Mutating a minibinder against a Victivallales protein-tyrosine-phosphatase

The target was a protein-tyrosine-phosphatase from Victivallales.

Target sequence: MRILFVCTGNSCRSPMAELYFEELCRKAGRDDIDVRSAGTCAWDGGRISAPAAAVMRELGIDGGTFRSARLTDSLAAGFDLIVAMTRGHASDIQLLCPSSAGKVRLLLEFDGGGDVPDPYGGSVEHYRRVFESMRPALENLASFVMNSK

Starting binder sequence: MSERQREEAEELLEDAERQVQEFGREILRLARRYRGRDGRVRRRLLRIHETFLEDGFEFLREERERIAQ

Structure prediction before any mutation:
Amino acid sequence: MRILFVCTGNSCRSPMAELYFEELCRKAGRDDIDVRSAGTCAWDGGRISAPAAAVMRELGIDGGTFRSARLTDSLAAGFDLIVAMTRGHASDIQLLCPSSAGKVRLLLEFDGGGDVPDPYGGSVEHYRRVFESMRPALENLASFVMNSK
Amino acid sequence: MSERQREEAEELLEDAERQVQEFGREILRLARRYRGRDGRVRRRLLRIHETFLEDGFEFLREERERIAQ
């Protein structure tokens, strides 16, 4: 099972989603689940933003080896599930990645619906609140994936 | 280059990076308005989006390397 999280810059929301989901898989002993992220307007090799890294560090999760990726049709084609942070990202994925249109889900459809707010430019506290808005959905998604085989 | 000059250059590059991302988002918004309409225009806008991001980020990466020297 290969899962791709998508936001705009691949420096804030989707890196936190990737890193936390990887931690959930590691704690469950699931090394068969591959997790990555990418951005609709990102470049390859960029780093996680400092506030996002700080939030992950509070959880004991090291973001220092994270590197961003640009979303392309060929990248998306290699994944079984593509998880968009917002409805806008879902629409952009369908434009950029027509081969993968059928694999797109919204993260928050796993927890009450809606869009993940953009924390860019905010404090670490704001990033933490945005992460906490994603956390239940990430935990529900992990259960869904791990129980689906 | 002095420490102050390097810091100023880094701040300008960070702002330029944000602007490249924002322009890329605007191109996607325009392409979305042509969804279900003229596919030729939509495909052209998506190629412009890809080319703009590649050129913009490559330039910014090169400038960061030059400043770090």

All structures here were computed rather than measured, so every effect on binding is a prediction.

Trial 1 introduced L28T, R32Y and F57L into the binder, and the variant ranked far lower. In the first helix, L28 had rested against target D92 and L96, while R32 formed a salt bridge with D92 and touched L95. In the second helix, F57 had covered target C41, A42 and W43. The variant could not be placed reliably on the target, so the damage could not be traced to any one mutation.

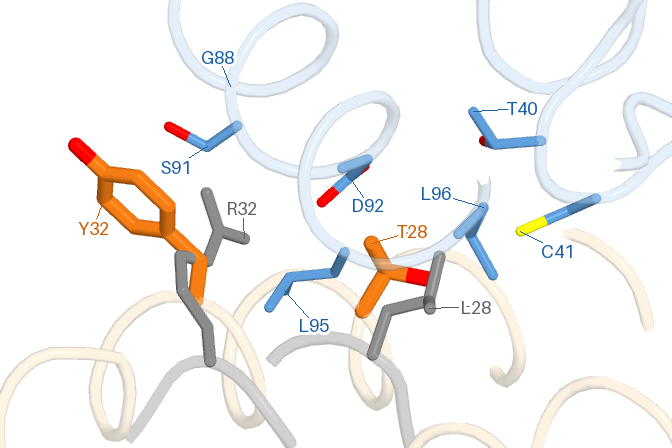
L28T and R32Y near target D92, L95 and L96, with old side chains gray, new ones orange and target residues blue. These views use one predicted model apiece and draw its polar contacts as dashes; a bond that most other predictions lack is treated as absent in the text.

Trial 2 made F57A alone, which was predicted to bind more tightly. Alanine kept only the contact with target W43, but binder Q21 now reached W43 and binder L53 reached target R70. Removing the bulky ring may have let the helices settle more closely. This variant became the parent sequence, the basis for subsequent mutations.

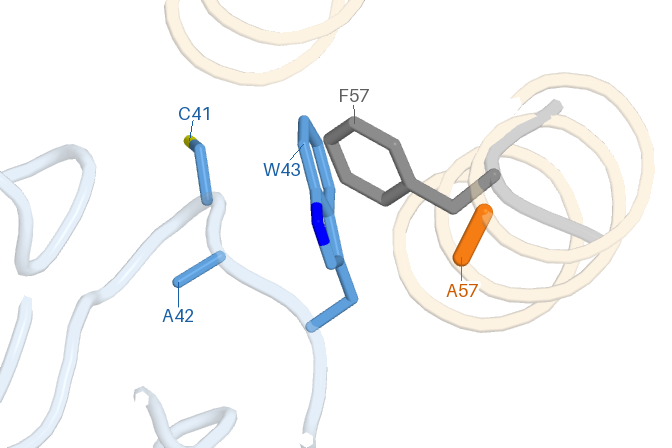
F57A beside target C41, A42 and W43.

Trial 3 combined R18Y, E50D and G56A and ranked higher. Position 18 exchanged a salt bridge with target D118 for a hydrogen bond and still lay against target Y120, a suitable neighbor for an aromatic ring. The shorter D50 preserved a salt bridge with target R70, although binder E54 lost its own and binder E22 came near the like-charged D118. Position 56 made no lasting target contact, but alanine generally stabilizes a helix better than glycine. All three mutations were carried forward, their separate contributions unknown.

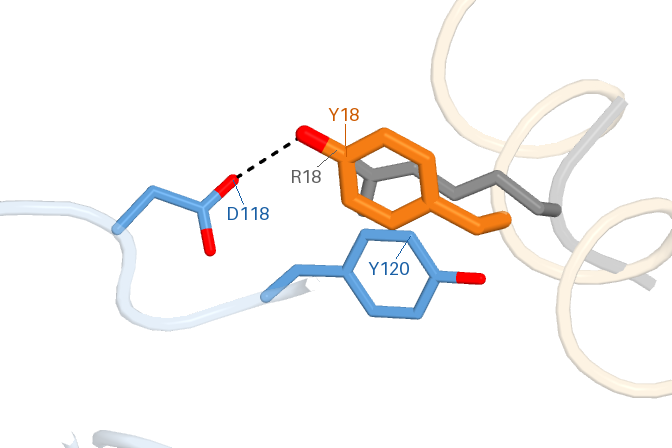
R18Y beside target D118 and Y120.

In trial 4, R25A, H49K and R61D together were computed to be roughly neutral. A25 gave up most of the arginine's packing against target T8 and C41. K49 replaced the histidine's contact with C41 with a hydrogen bond to the target T40 backbone, and position 61 stayed clear of the target. Binder Q21 and L53 also gained hydrogen bonds, so gains and losses may have canceled. The parent sequence was retained.

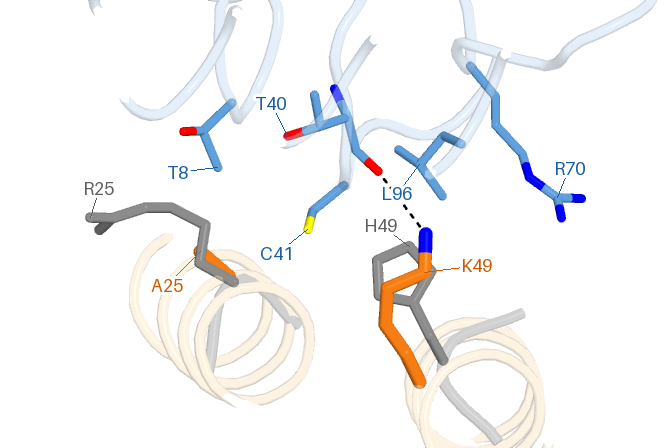
H49K and R25A near target T8, T40 and C41.

Trial 5 tested R25S, L28T and L53Y, a set predicted to bind much more weakly. R25 had lain against target T8 and C41, L28 against D92 and L96, and L53 against C41 and R70. No dependable binding arrangement emerged. Because the preceding variant had tolerated a small residue at 25, the two leucine replacements were the likelier causes.

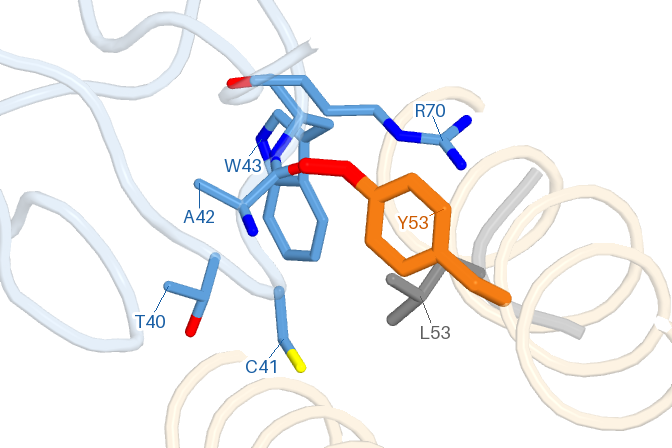
L53Y near target C41, W43 and R70.

With Q21D, E22D and A57V, trial 6 ranked far lower. Q21 had touched target C41 and W43, E22 had sat near target D118, and A57 had met W43. The variant's position was too uncertain to assign new contacts. Aspartate at 21 may have been too short and charged, and branched valine may have crowded W43. Both aspartate and valine also favor helices less than the residues they replaced.

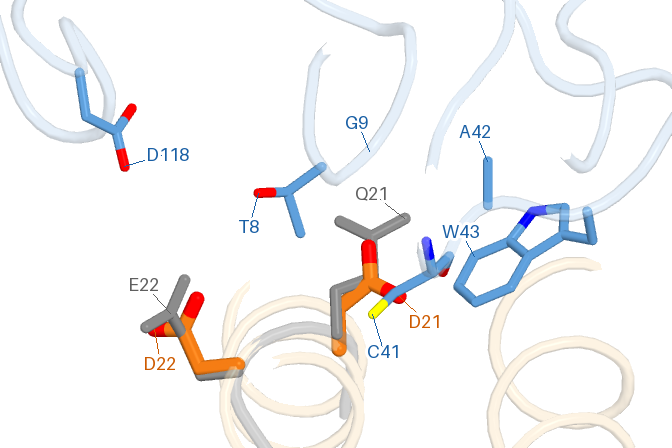
Q21D and E22D, overlaid on the earlier design's pose, near target C41, W43 and D118.

Trial 7 brought together E14D, E17Q, R42H and H49K and was computed to be favorable. The first three preserved existing contacts: position 14 grazed target Y120, 17 lay against W43, and 42 against L95. K49 again hydrogen-bonded to the target T40 backbone, where a carbonyl oxygen would suit its amino group. Binder Q21 gained a hydrogen bond to the target C41 backbone, and binder E54 recovered its salt bridge with target R70. These polar contacts plausibly helped, though H49K was never tested alone. All four mutations entered the parent sequence.

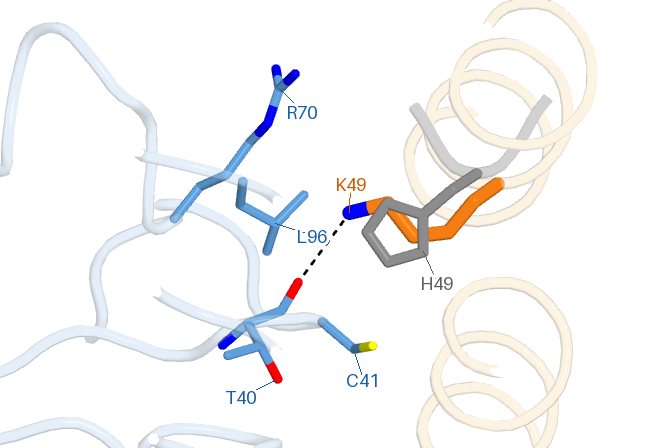
H49K near target T40 and C41.

Trial 8, E26A, left the ranking essentially unchanged. Neither side chain at this first-helix position engaged the target consistently. A backbone hydrogen bond between binder D15 and target Y120 disappeared without evident cost. The mutation was not kept.

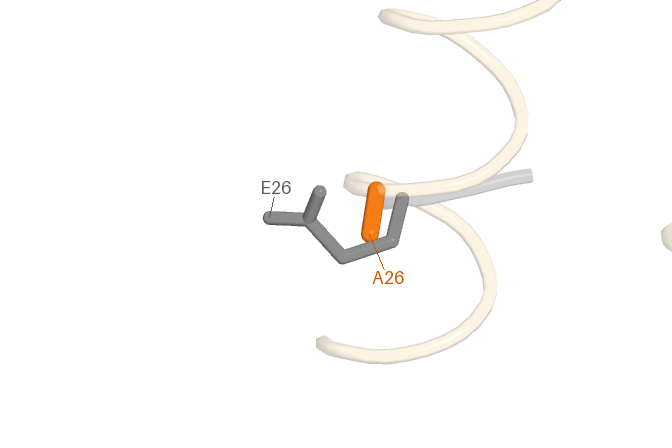
E26A, with no target residue close enough to be drawn.

The trial 9 variant, carrying E10F, F52V and E54D, was predicted to bind about as tightly as the parent sequence. Positions 10 and 52 stayed off the interface, while D54 maintained the salt bridge with target R70, suggesting that either acid could serve. Binder L53 added contacts with target W43 and R70 to no clear benefit, and the variant was set aside.

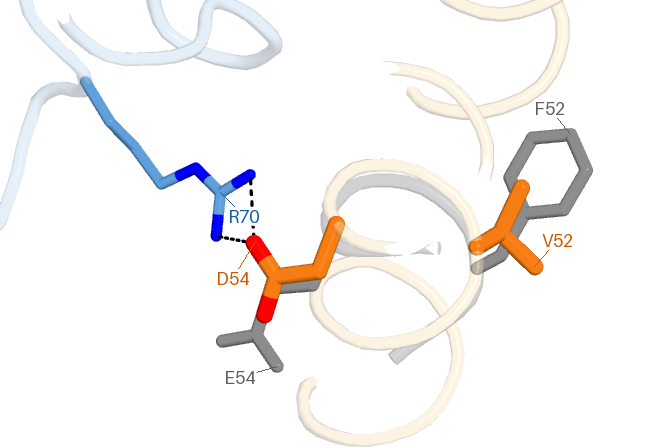
E54D and F52V, shown with target R70.

Trial 10 made R35K in the loop between the helices, which was computed to be neutral. Lysine leaned on target L95 as arginine had, probably because both offer a long hydrocarbon stem. R35 was retained.

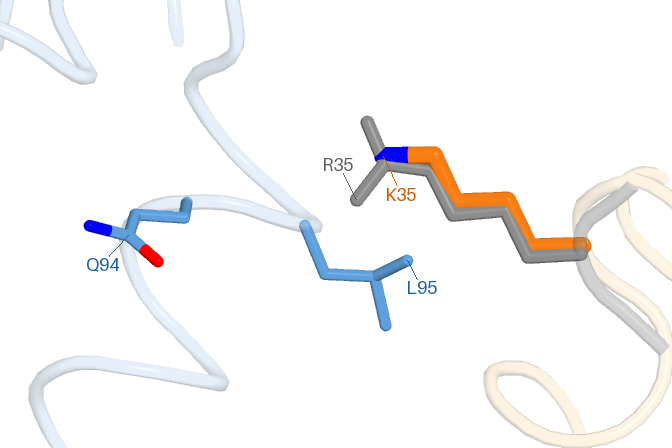
R35K beside target Q94 and L95.

In trial 11, Y18L, Q21L, L28F and L46F were computed to be strongly unfavorable. Leucine side chains could not reproduce the hydrogen bonds from Y18 to target D118 or from Q21 to the target C41 backbone. The phenylalanines added bulk where L28 had met target D92 and L96 and where L46 had brushed L95 and L96. Either lost bonds or crowding could have contributed, but the model found no reliable complex in which to tell them apart.

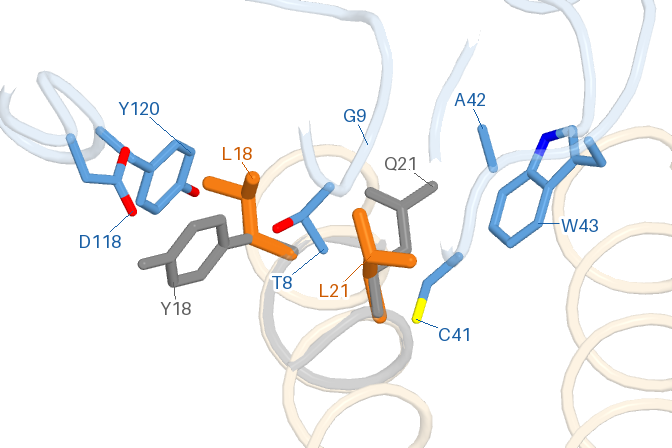
Q21L and Y18L, overlaid on the earlier design's pose, near target C41, W43, D118 and Y120.

Trial 12 changed only one residue, G24F, and ranked lower. Glycine in the first helix had scarcely reached target C41, whereas phenylalanine lay against it, and binder L53 gained contact with target W43. The added contacts did not explain the decline, though the ring may have been too large for the space.

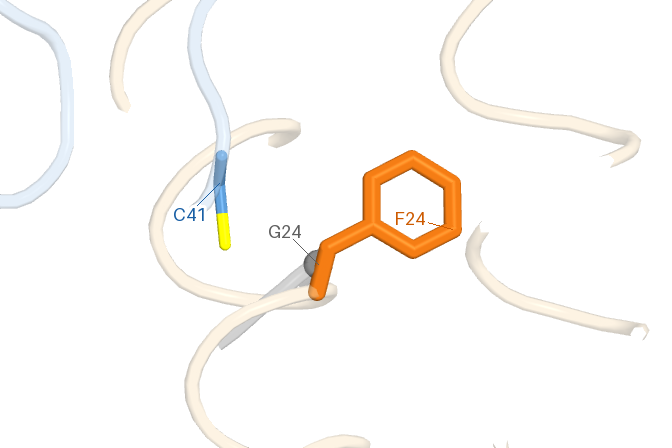
G24F beside target C41.

Trial 13, with D15L, L46W and L53M, was predicted to bind far more weakly. W46 made fuller contact with target L95 and L96, and M53 reached W43 as well as C41. However, position 15 lost its backbone hydrogen bond to target Y120, binder K49 lost its bond to target T40, and binder D50 and E54 both parted from target R70. The new side chains may have displaced the second helix, gaining nonpolar packing at the expense of polar pairing.

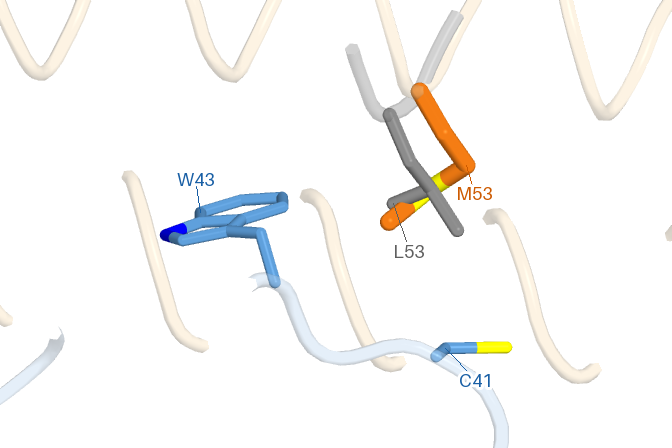
L53M beside target C41 and W43.

E22K, in trial 14, ranked level with the parent sequence. It removed a negative charge near target D118, but the lysine found no steady partner. The apparent repulsion had probably cost little, and E22 stayed.

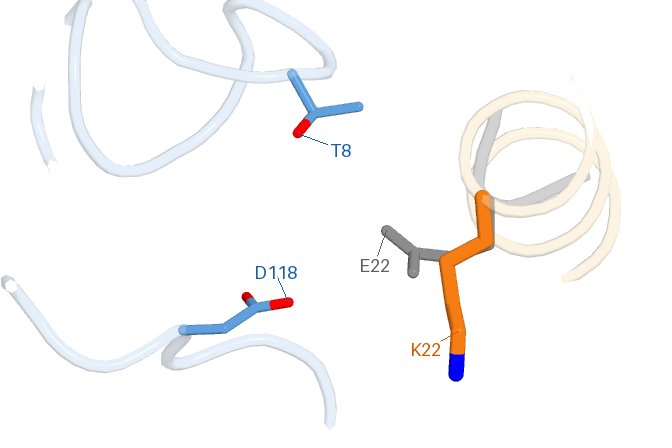
E22K near target T8 and D118.

Trial 15 combined L46F, K49Q, L53E and L60I and ranked much lower. F46 pressed against target L95 and L96, and I60 kept the leucine's contact with W43. Q49 lost the hydrogen bond to the target T40 backbone, while E53 traded packing on C41 for a hydrogen bond to W43. Binder R25 gained a salt bridge with target D92, but binder E54 lost its bridge with R70. As in trial 13, a larger residue at 46 and replacement of L53 accompanied disruption around T40 and R70.

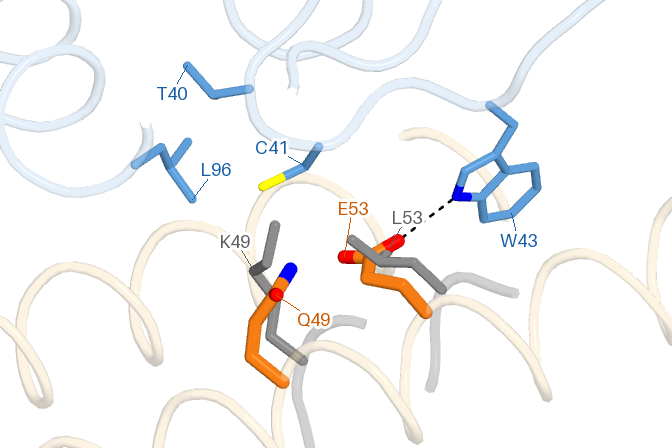
L53E and K49Q near target T40, C41 and W43.

The mutations of trial 16, Y18R, L28A, R35P and A57R, were computed to be highly unfavorable, and the binding geometry was unresolved. Arginine had served at 18 in earlier parent sequences, making the other changes more suspect. A28 shortened the side chain facing target D92 and L96, P35 constrained the loop beside L95, and R57 put a long, charged group where alanine had met W43.

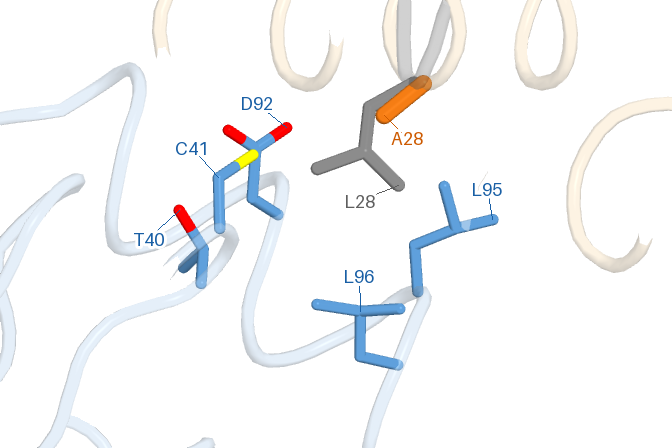
L28A, overlaid on the earlier design's pose, near target D92, L95 and L96.

Trial 17 introduced Y18L, L28R and L53R and was predicted to bind much more weakly, with no trustworthy placement on the target. L18 lacked the hydroxyl that had bonded to target D118. The arginines put charges where leucines had covered target L96 and C41, and R53 might also have been repelled by target R70.

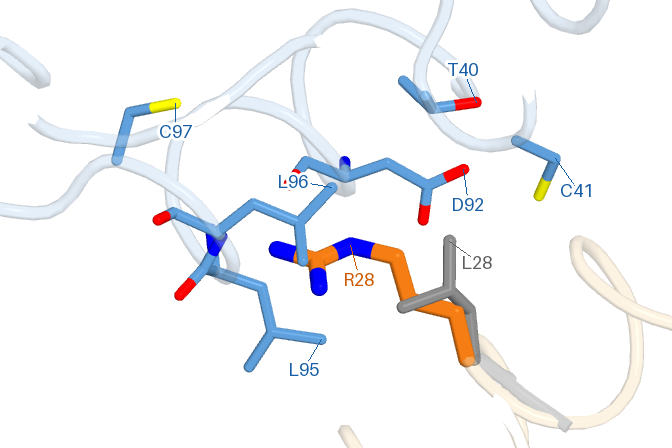
L28R, overlaid on the earlier design's pose, near target D92, L95 and L96.

The best design was therefore the parent sequence established in trial 7, carrying E14D, E17Q, R18Y, R42H, H49K, E50D, G56A and F57A. It ranked far higher than the starting binder, and its interface was modeled with confidence.

Final binder sequence: MSERQREEAEELLDDAQYQVQEFGREILRLARRYRGRDGRVHRRLLRIKDTFLEDAAEFLREERERIAQ

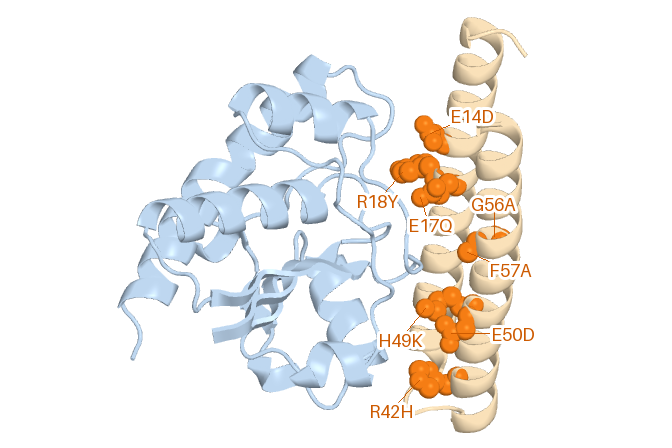
The final complex, with the target pale blue, the binder pale orange and side chains that differ from the start as orange spheres.

Against this target, the predictions favor close packing by modestly sized residues, supported by polar contacts. Around target C41 and W43, they favor alanine at binder position 57, glycine over phenylalanine at 24, and leucine at 53, with Q17, Q21 and L60 completing the contact. Against target D92, L95 and L96, they favor leucine at 28, alongside the salt-bridging R32 and a long side chain at 35. The preferred polar partners are tyrosine at 18 for target D118 and Y120, glutamine at 21 and lysine at 49 for the target C41 and T40 backbone, and acids at 50 and 54 for target R70.

The predictions argue against added bulk at binder positions 24, 46 and 57 and against replacing L28 or L53. Every variant that altered L28, L46 or L53 ranked far lower, although each carried other mutations too. Extra contacts alone did not ensure a higher rank, particularly when the pairings with target T40 and R70 were lost.